The target was 4-oxalocrotonate tautomerase.

Target sequence: MPMIKARYTRPQNTADPKLEVAALLSRLTAETLHKDPAVTAVLVESADPADWIIAGSSVAEQKVATFYVEVSITDHTNIKDETTEWVRRVYEEMNRLLGPVHEASYVLVHAVDGDAYGYGGQTQNQRWARKHV

Starting minibinder sequence: SLSLEERVEELIEQIREHRRLFKLAQDKAKTPEQEKKVAELFKKMEKAWDDGNNIEKIEKVFKEYREFIN

Predicted structure:
Amino acid sequence: MPMIKARYTRPQNTADPKLEVAALLSRLTAETLHKDPAVTAVLVESADPADWIIAGSSVAEQKVATFYVEVSITDHTNIKDETTEWVRRVYEEMNRLLGPVHEASYVLVHAVDGDAYGYGGQTQNQRWARKHV
Amino acid sequence: SLSLEERVEELIEQIREHRRLFKLAQDKAKTPEQEKKVAELFKKMEKAWDDGNNIEKIEKVFKEYREFIN
Repeated sequence: MPMIKARYTRPQNTADPKLEVAALLSRLTAETLHKDPAVTAVLVESADPADWIIAGSSVAEQKVATFYVEVSITDHTNIKDETTEWVRRVYEEMNRLLGPVHEASYVLVHAVDGDAYGYGGQTQNQRWARKHV
Repeated sequence: SLSLEERVEELIEQIREHRRLFKLAQDKAKTPEQEKKVAELFKKMEKAWDDGNNIEKIEKVFKEYREFIN
């Protein structure tokens, strides 16, 4: 079940789209990674564009948005085509929402050992095994 | 007969072994055809688990992984 951390540059002349970002990313994990939205968590953190440096200058100076989206998923639960599609769709749809974005806007997938994280006080492997017993 | 805890532990060992084999197979695959084969093995394992943890199917998929890696 995914944990998502979404950092992006705060829009300067419009409302901060926190809920829109969270909804977009939760929908994309369901559509591309086949994760259950009911247990998808999204931490949203907007940042000052003046504090975000790409290629030696701020994105505020460059007059672009950017983002860094991370997802943690259990290793062995997705194939390469699914994670490739997640990376592609997040970039496209964040660009649509925030755009234009710098090309160096990153999407990272943490494929984590199912014994090394979990939720509700159980590891992901424990949760899977108990559902399948 | 196995207790509930023993059945849970057996399933955890199966998912650990599948993860290990899947990673080795992904690392071995170099062509699109090989990547497709690895994706097929992944899907076969999911289906075997969904078919009531069908041990004969699970063991067959493990054997296919080992043959692909070897």

All structures and binding effects described here were predicted by computation, and none were measured.

The first variant carried the binder swaps I12S, E35Y and W49V, and predicted binding was greatly reduced relative to the starting design. In that design, I12 on helix 1 lay against target N125, Q126 and A129. On helix 2, E35 formed a salt bridge with target K80, and W49 rested on target W128. The variant could not be placed reliably on the target, so its contacts were unknown. Serine and valine offer much less nonpolar surface than the residues they replaced, a plausible cost, but no swap could be blamed alone. The starting design remained the current lead.

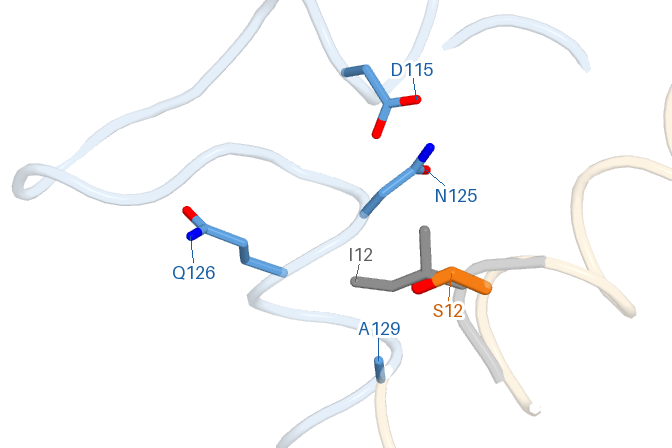
The I12S swap near target D115, N125, Q126 and A129, with the old side chain in gray, the new one in orange and target residues in blue. Throughout, dashed lines are the polar contacts of just the one model drawn; only those that persist from model to model count as bonds in the text.

The next variant paired R16Q with E35Y and left predicted binding essentially unchanged. R16 had formed a salt bridge with target D115, whereas Q16 hydrogen-bonded to target D113 and D115. Y35 gave up the charge pairing with target K80 but leaned against the same lysine. Neutral contacts could apparently stand in for both salt bridges. Neither swap was kept.

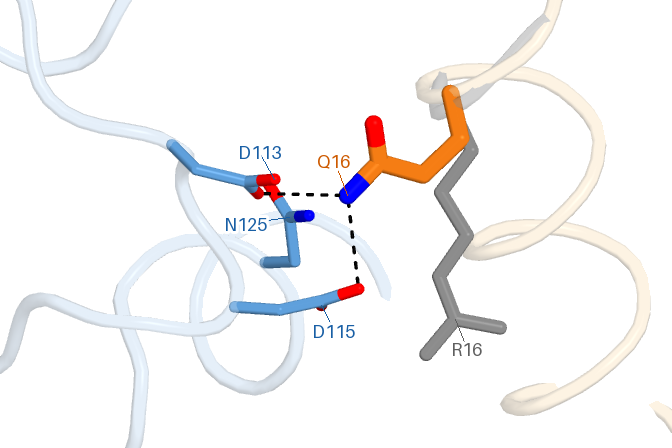
The R16Q swap beside target D113, D115 and N125.

Combining I15W, R16Y, Q26Y and F42S was strongly disfavored by the calculation. In the current lead, I15 touched target W128, R16 paired with target D115, Q26 grazed target K80, and F42 covered the target loop from H76 to I79. No dependable arrangement emerged for the variant. Adding bulky rings to helix 1 while stripping one from helix 2 may have crowded one part of the interface and hollowed out another.

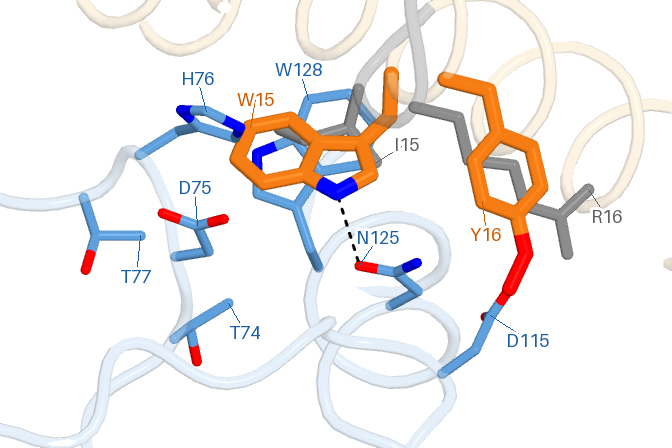
The I15W and R16Y swaps with target T74 to T77, D115, N125 and W128.

With I12L and W49F, predicted binding was reduced. These swaps altered the side chains that had met target N125, Q126 and A129 (I12) and target W128 (W49). Both preserved hydrophobic character, yet the variant's position on the target was uncertain. There were thus no new contacts to explain the loss, which could have come from either swap or from their combination.

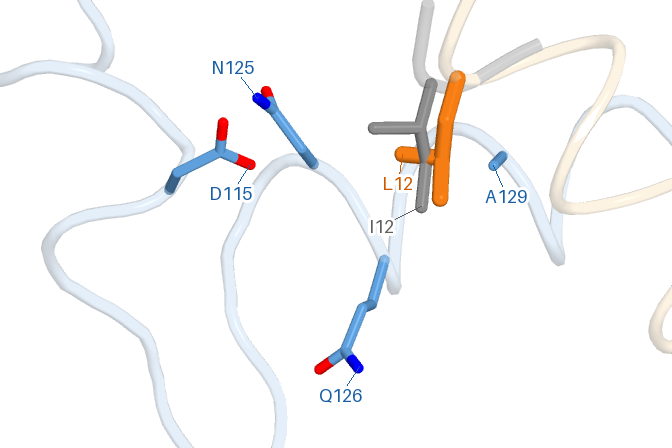
The I12L swap near target D115, N125, Q126 and A129.

A variant bearing L11Y, E35W, A39M and F42S was predicted to weaken binding sharply. L11 had nestled among target W128, A129, H132 and V133, where a tyrosine might be hard to accommodate. E35 had paired with target K80, A39 had just reached target I79, and F42 had lain across the target loop, a role that serine is probably too small to fill. The calculation yielded no trustworthy complex, perhaps because contacts with the target's helix and loop were disturbed at once.

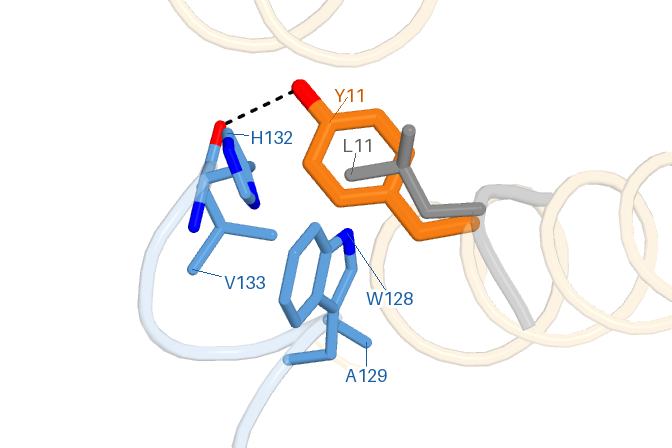
The L11Y swap among target W128, A129, H132 and V133.

The swaps R7M, I12N, R16N and F42N came next, and predicted binding was again much reduced. R7 had rested against target V133, and R16 had paired with target D115. I12 and F42 had supplied hydrophobic surface to the target helix and loop, respectively. The new contacts could not be established, but placing a small polar amide at both of those positions was a possible cause.

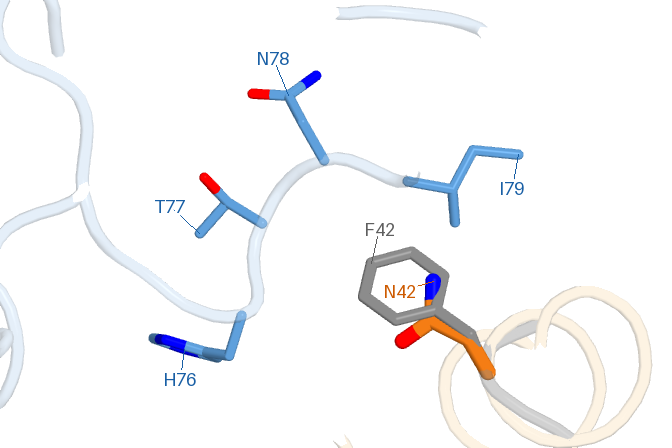
The F42N swap, overlaid on the earlier design's pose, with target H76, T77, N78 and I79.

The calculation disfavored I12N together with E35Q. Asparagine put a polar group where isoleucine had met target N125, Q126 and A129, and glutamine removed the charge that had attracted target K80. This variant also lacked a reliable placement. Because the K80 salt bridge had been given up without evident cost in the R16Q and E35Y variant, position 12 was the likelier source of the loss.

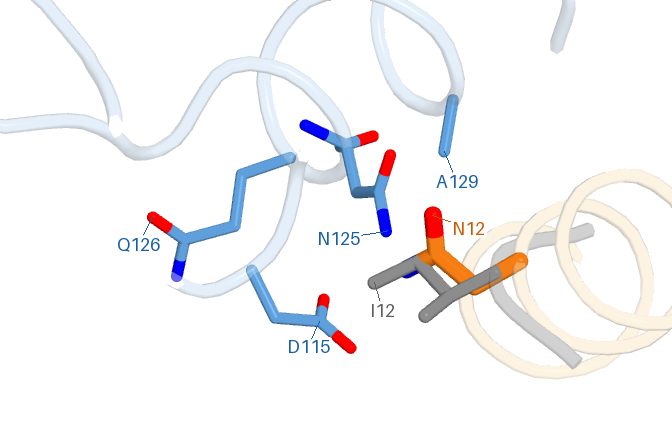
The I12N swap facing target D115, N125, Q126 and A129.

When R7M, I12W and R19F were introduced, predicted binding fell steeply. R7 had contacted target V133, I12 had fitted against the target helix, and R19 had lain along target H76 while forming a salt bridge with target D113. Tryptophan may have been too large for position 12, and phenylalanine could not preserve the charge pair. Without a credible model of the complex, these explanations could not be separated.

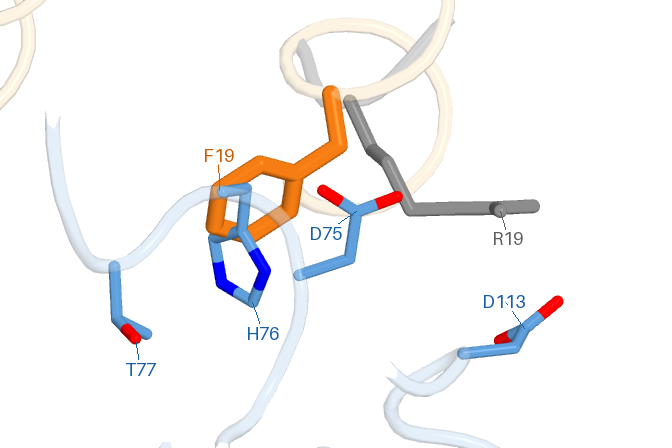
The R19F swap, superimposed on the earlier design's pose, with target D75, H76, T77 and D113.

The following variant contained V8I, Q26E, D27E and K43Y, and predicted binding was improved. I8 kept the valine's contacts with target R130 and V133, E26 only brushed target H76 and K80, and position 27 had no lasting contact before or after. K43 had formed a salt bridge with target E82, whereas Y43 hydrogen-bonded to it and also lay against target I79. Elsewhere, binder A39 gained contact with target I79, and binder F42 lost contact with target H76. Tyrosine, with a ring for the nonpolar neighbor and a hydroxyl for the acidic one, was a plausible contributor, though it was not tested alone. This variant became the current lead.

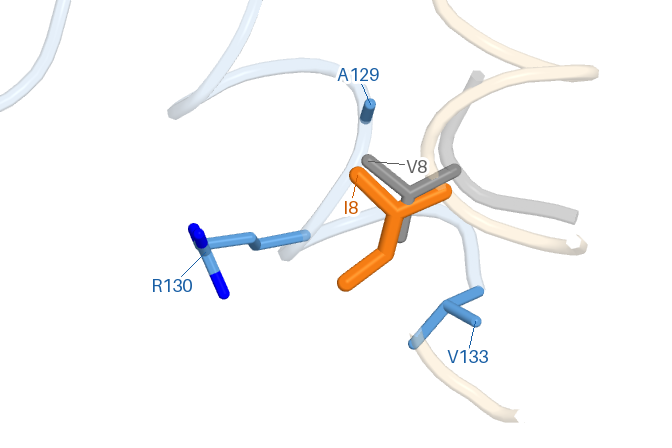
The V8I swap beside target A129, R130 and V133.

On this background, I12Q, F22Y and W49V were predicted to weaken binding. Q12 still met target N125 and Q126 but no longer A129, and Y22 retained target I79 but lost H76. V49 kept the contact with target W128 and added H132. Binder I15 and R19 picked up contacts, while binder K23, A39 and N53 lost theirs with target H76, I79 and H132, respectively. Such scattered changes suggested that the binder had shifted into a poorer fit.

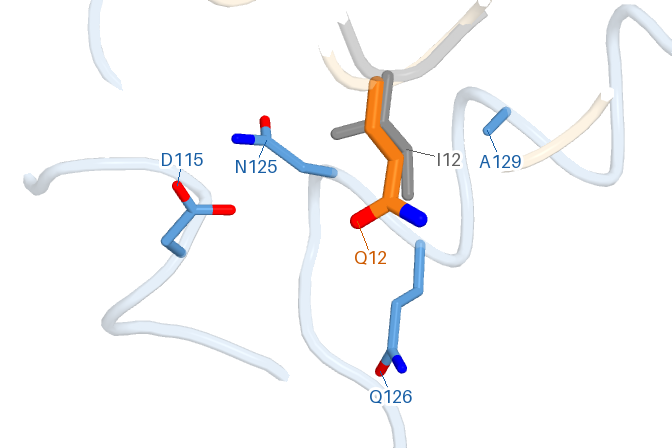
The I12Q swap with target D115, N125, Q126 and A129.

Predicted binding was about the same after E35D and W49F. The shorter aspartate still formed the salt bridge with target K80, and the smaller aromatic ring still rested on target W128. Binder D50 gained a hydrogen bond to target H132, while binder F42 lost touch with target N78. Each replacement seemed able to do its predecessor's job in this setting, but neither was carried forward.

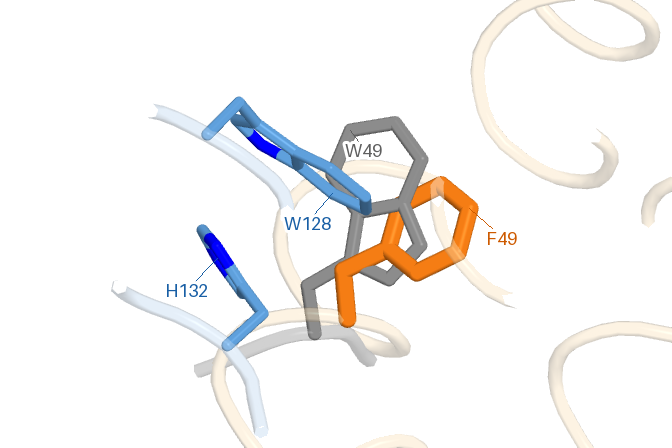
The W49F swap next to target W128 and H132.

The pair L4E and R19N was favored by the calculation. E4 touched target V133, as leucine had. In the current lead, R19 had lain against target H76 and hydrogen-bonded to target N125, and N19 kept only the H76 contact. Binder A39 also lost its contact with target I79, so the contacts did not explain the gain. One possibility was that a short, neutral side chain fitted more easily beside the target loop than a long, charged one. Both swaps entered the current lead.

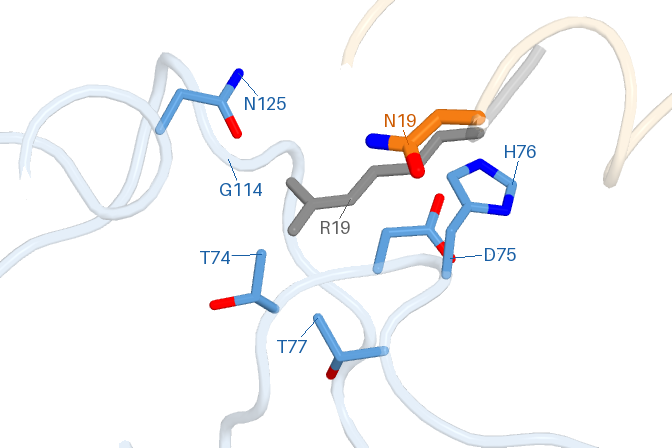
The R19N swap near target T74 to T77, G114 and N125.

A variant with N53S and Y65F made no clear difference to predicted binding. N53, in a binder loop, had hydrogen-bonded to the backbone of target H132, which S53 scarcely reached. Position 65 on helix 3 had no persistent target contact with either side chain, and binder R7 lost its contact with target V133. The backbone hydrogen bond therefore appeared dispensable. The current lead was retained.

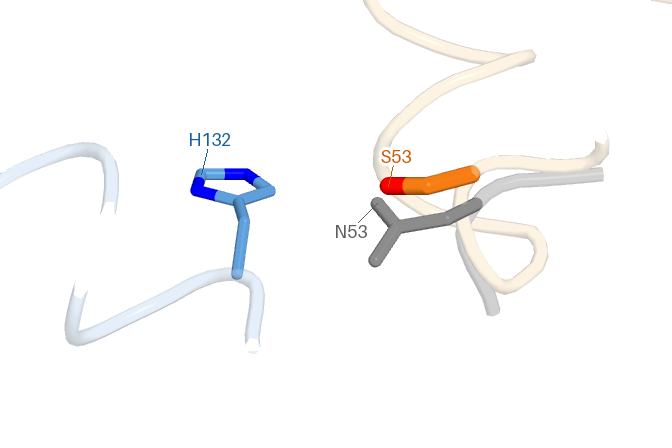
The N53S swap beside target H132.

Introducing I12L, I15L and K23S improved predicted binding. L12 touched target N125 and A129 but gave up Q126, while L15 kept target W128 and added N125. K23 had leaned on target H76, and S23 hydrogen-bonded to it instead. Leucine branches farther from the backbone than isoleucine and generally suits helices better, which may have helped helix 1 settle against the target. I12L had earlier been disfavored alongside W49F, so its effect may have depended on its neighbors or been outweighed here. All three swaps were carried into the current lead.

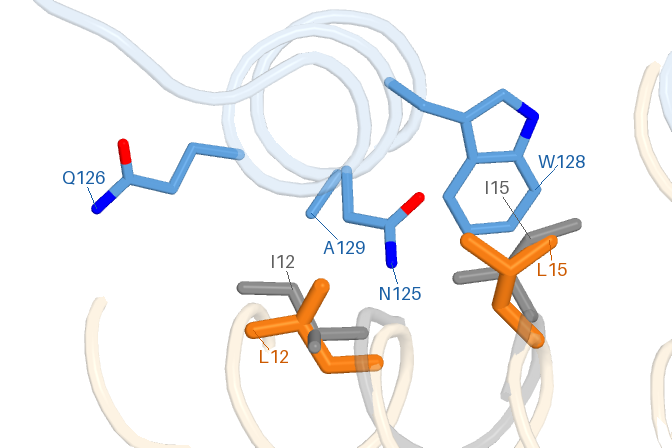
The I12L and I15L swaps with target N125, Q126, W128 and A129.

The next variant made the reversions L15I and N19R, and predicted binding was reduced. I15 reached target N125 and W128, just as L15 had. In the current lead, N19 both touched target H76 and made a backbone hydrogen bond with it. R19 kept the touch but hydrogen-bonded to target N125 instead, and binder S23 lost its own bond to target H76. This suggested that the polar contacts around H76 mattered, although a poorer fit of isoleucine at position 15 could also have contributed.

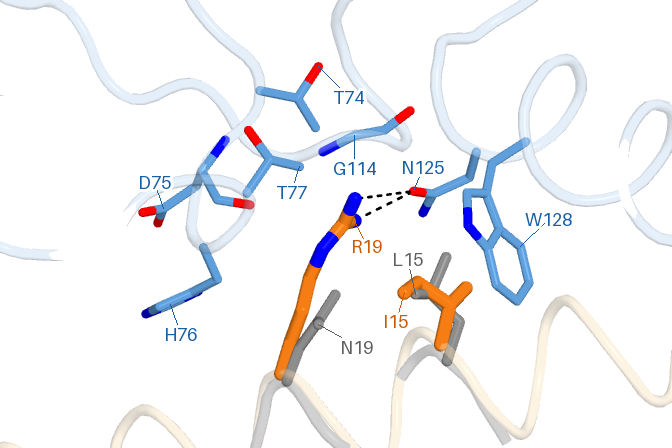
The N19R and L15I swaps with target T74 to T77, G114, N125 and W128.

Together, L15F, Y43V and D50Q were predicted to weaken binding greatly. F15 still met target N125 and W128, though its rigid ring may have fitted less well than leucine. V43 lost both of the tyrosine's interactions, with target I79 and E82, and Q50 lost the aspartate's faint contact with target H132. The clearest structural loss was at position 43, where valine probably lacked the reach to span the gap, but its share of the outcome was not isolated.

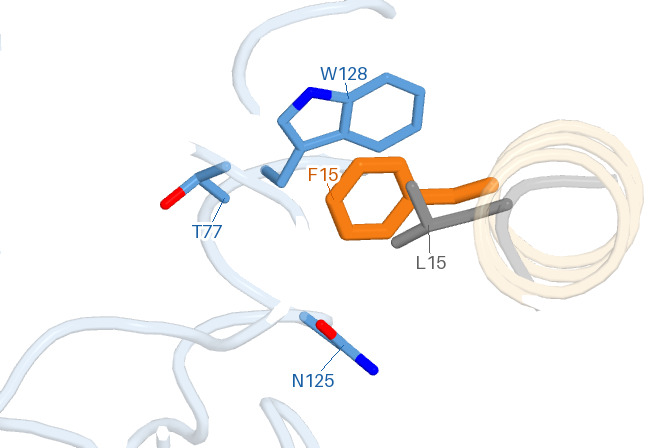
The L15F swap near target T77, N125 and W128.

The combination of E26F, F42L, Y43A and D50E was disfavored by the calculation. Where E26 had only skimmed target K80, F26 lay against target I79 and K80 and made a backbone hydrogen bond to the latter, as did binder A29. However, L42 kept only glancing contact with the target T77, N78 and I79 that F42 had covered. A43 no longer reached target I79 or E82, and E50 lost the marginal contact with target H132. The additions near K80 apparently did not make up for removing the aromatic pair from helix 2.

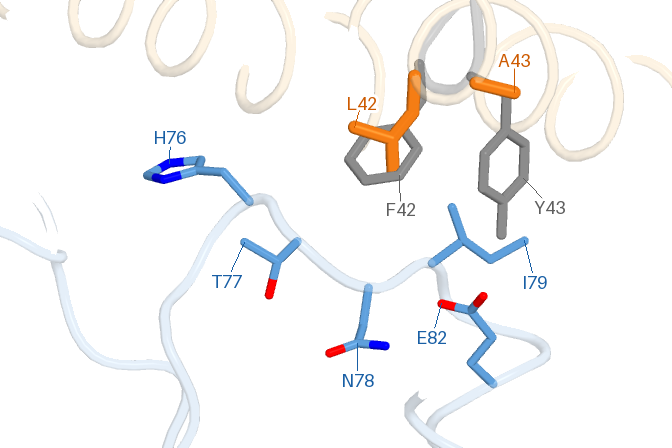
The F42L and Y43A swaps facing target H76 to I79 and E82.

A variant carrying R16K, N53S and K60E was predicted to strengthen binding. K16 lost the arginine's salt bridge with target D115, and S53 exchanged the hydrogen bond to the backbone of target H132 for a slight touch. Position 60 on helix 3 made no sustained target contact before or after. Meanwhile, binder D50 gained a hydrogen bond to target H132. That bond and N53S had each appeared in a variant with unchanged predicted binding, so the contacts did not readily account for the improvement. All three swaps were kept.

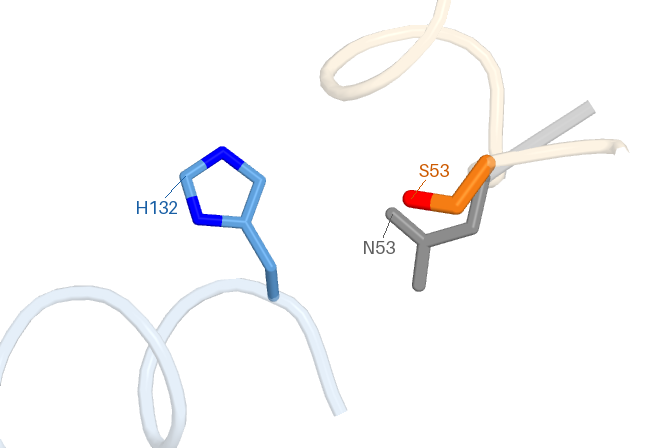
The N53S swap shown with target H132.

This variant was the best design overall, with a confidently modelled interface and predicted binding greatly improved over the start. It had accumulated L4E, V8I, I12L, I15L, R16K, R19N, K23S, Q26E, D27E, K43Y, N53S and K60E.

Final minibinder sequence: SLSEEERIEELLEQLKEHNRLFSLAEEKAKTPEQEKKVAELFYKMEKAWDDGSNIEKIEEVFKEYREFIN

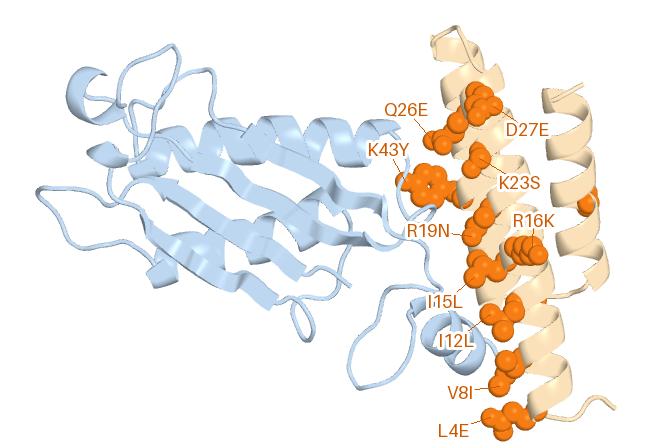
The whole final complex, with the target in pale blue, the binder in pale orange and the side chains that differ from the start as orange spheres.

The predictions favored a binder that covered two patches on this target, although every preference was inferred from swaps made in groups. The first patch was the target helix bearing N125, W128, A129 and H132, together with the adjoining V133. It was best served by medium-sized aliphatic side chains on binder helix 1, namely I8, L11, L12 and L15. An aromatic residue at binder position 49 covered target W128, with phenylalanine matching tryptophan in one of two settings. Binder E4 and R7 flanked target V133, and binder D50 hydrogen-bonded to target H132.

The second patch was the target loop from H76 to I79, with nearby E82. Here the calculations favored aromatic rings at binder F22, F42 and Y43, gathered around target I79, with the tyrosine also hydrogen-bonding to target E82. Beside target H76, they favored the small polar binder residues N19 and S23.

The disfavored combinations put polar residues at binder position 12, placed large rings at 11, 12 or 15, restored arginine at 19, or shrank 42 or 43. Both variants with valine at 49 were also disfavored. The starting salt bridges appeared replaceable, and predicted binding seemed to depend more on well-fitted nonpolar surfaces with hydrogen bonds at their edges.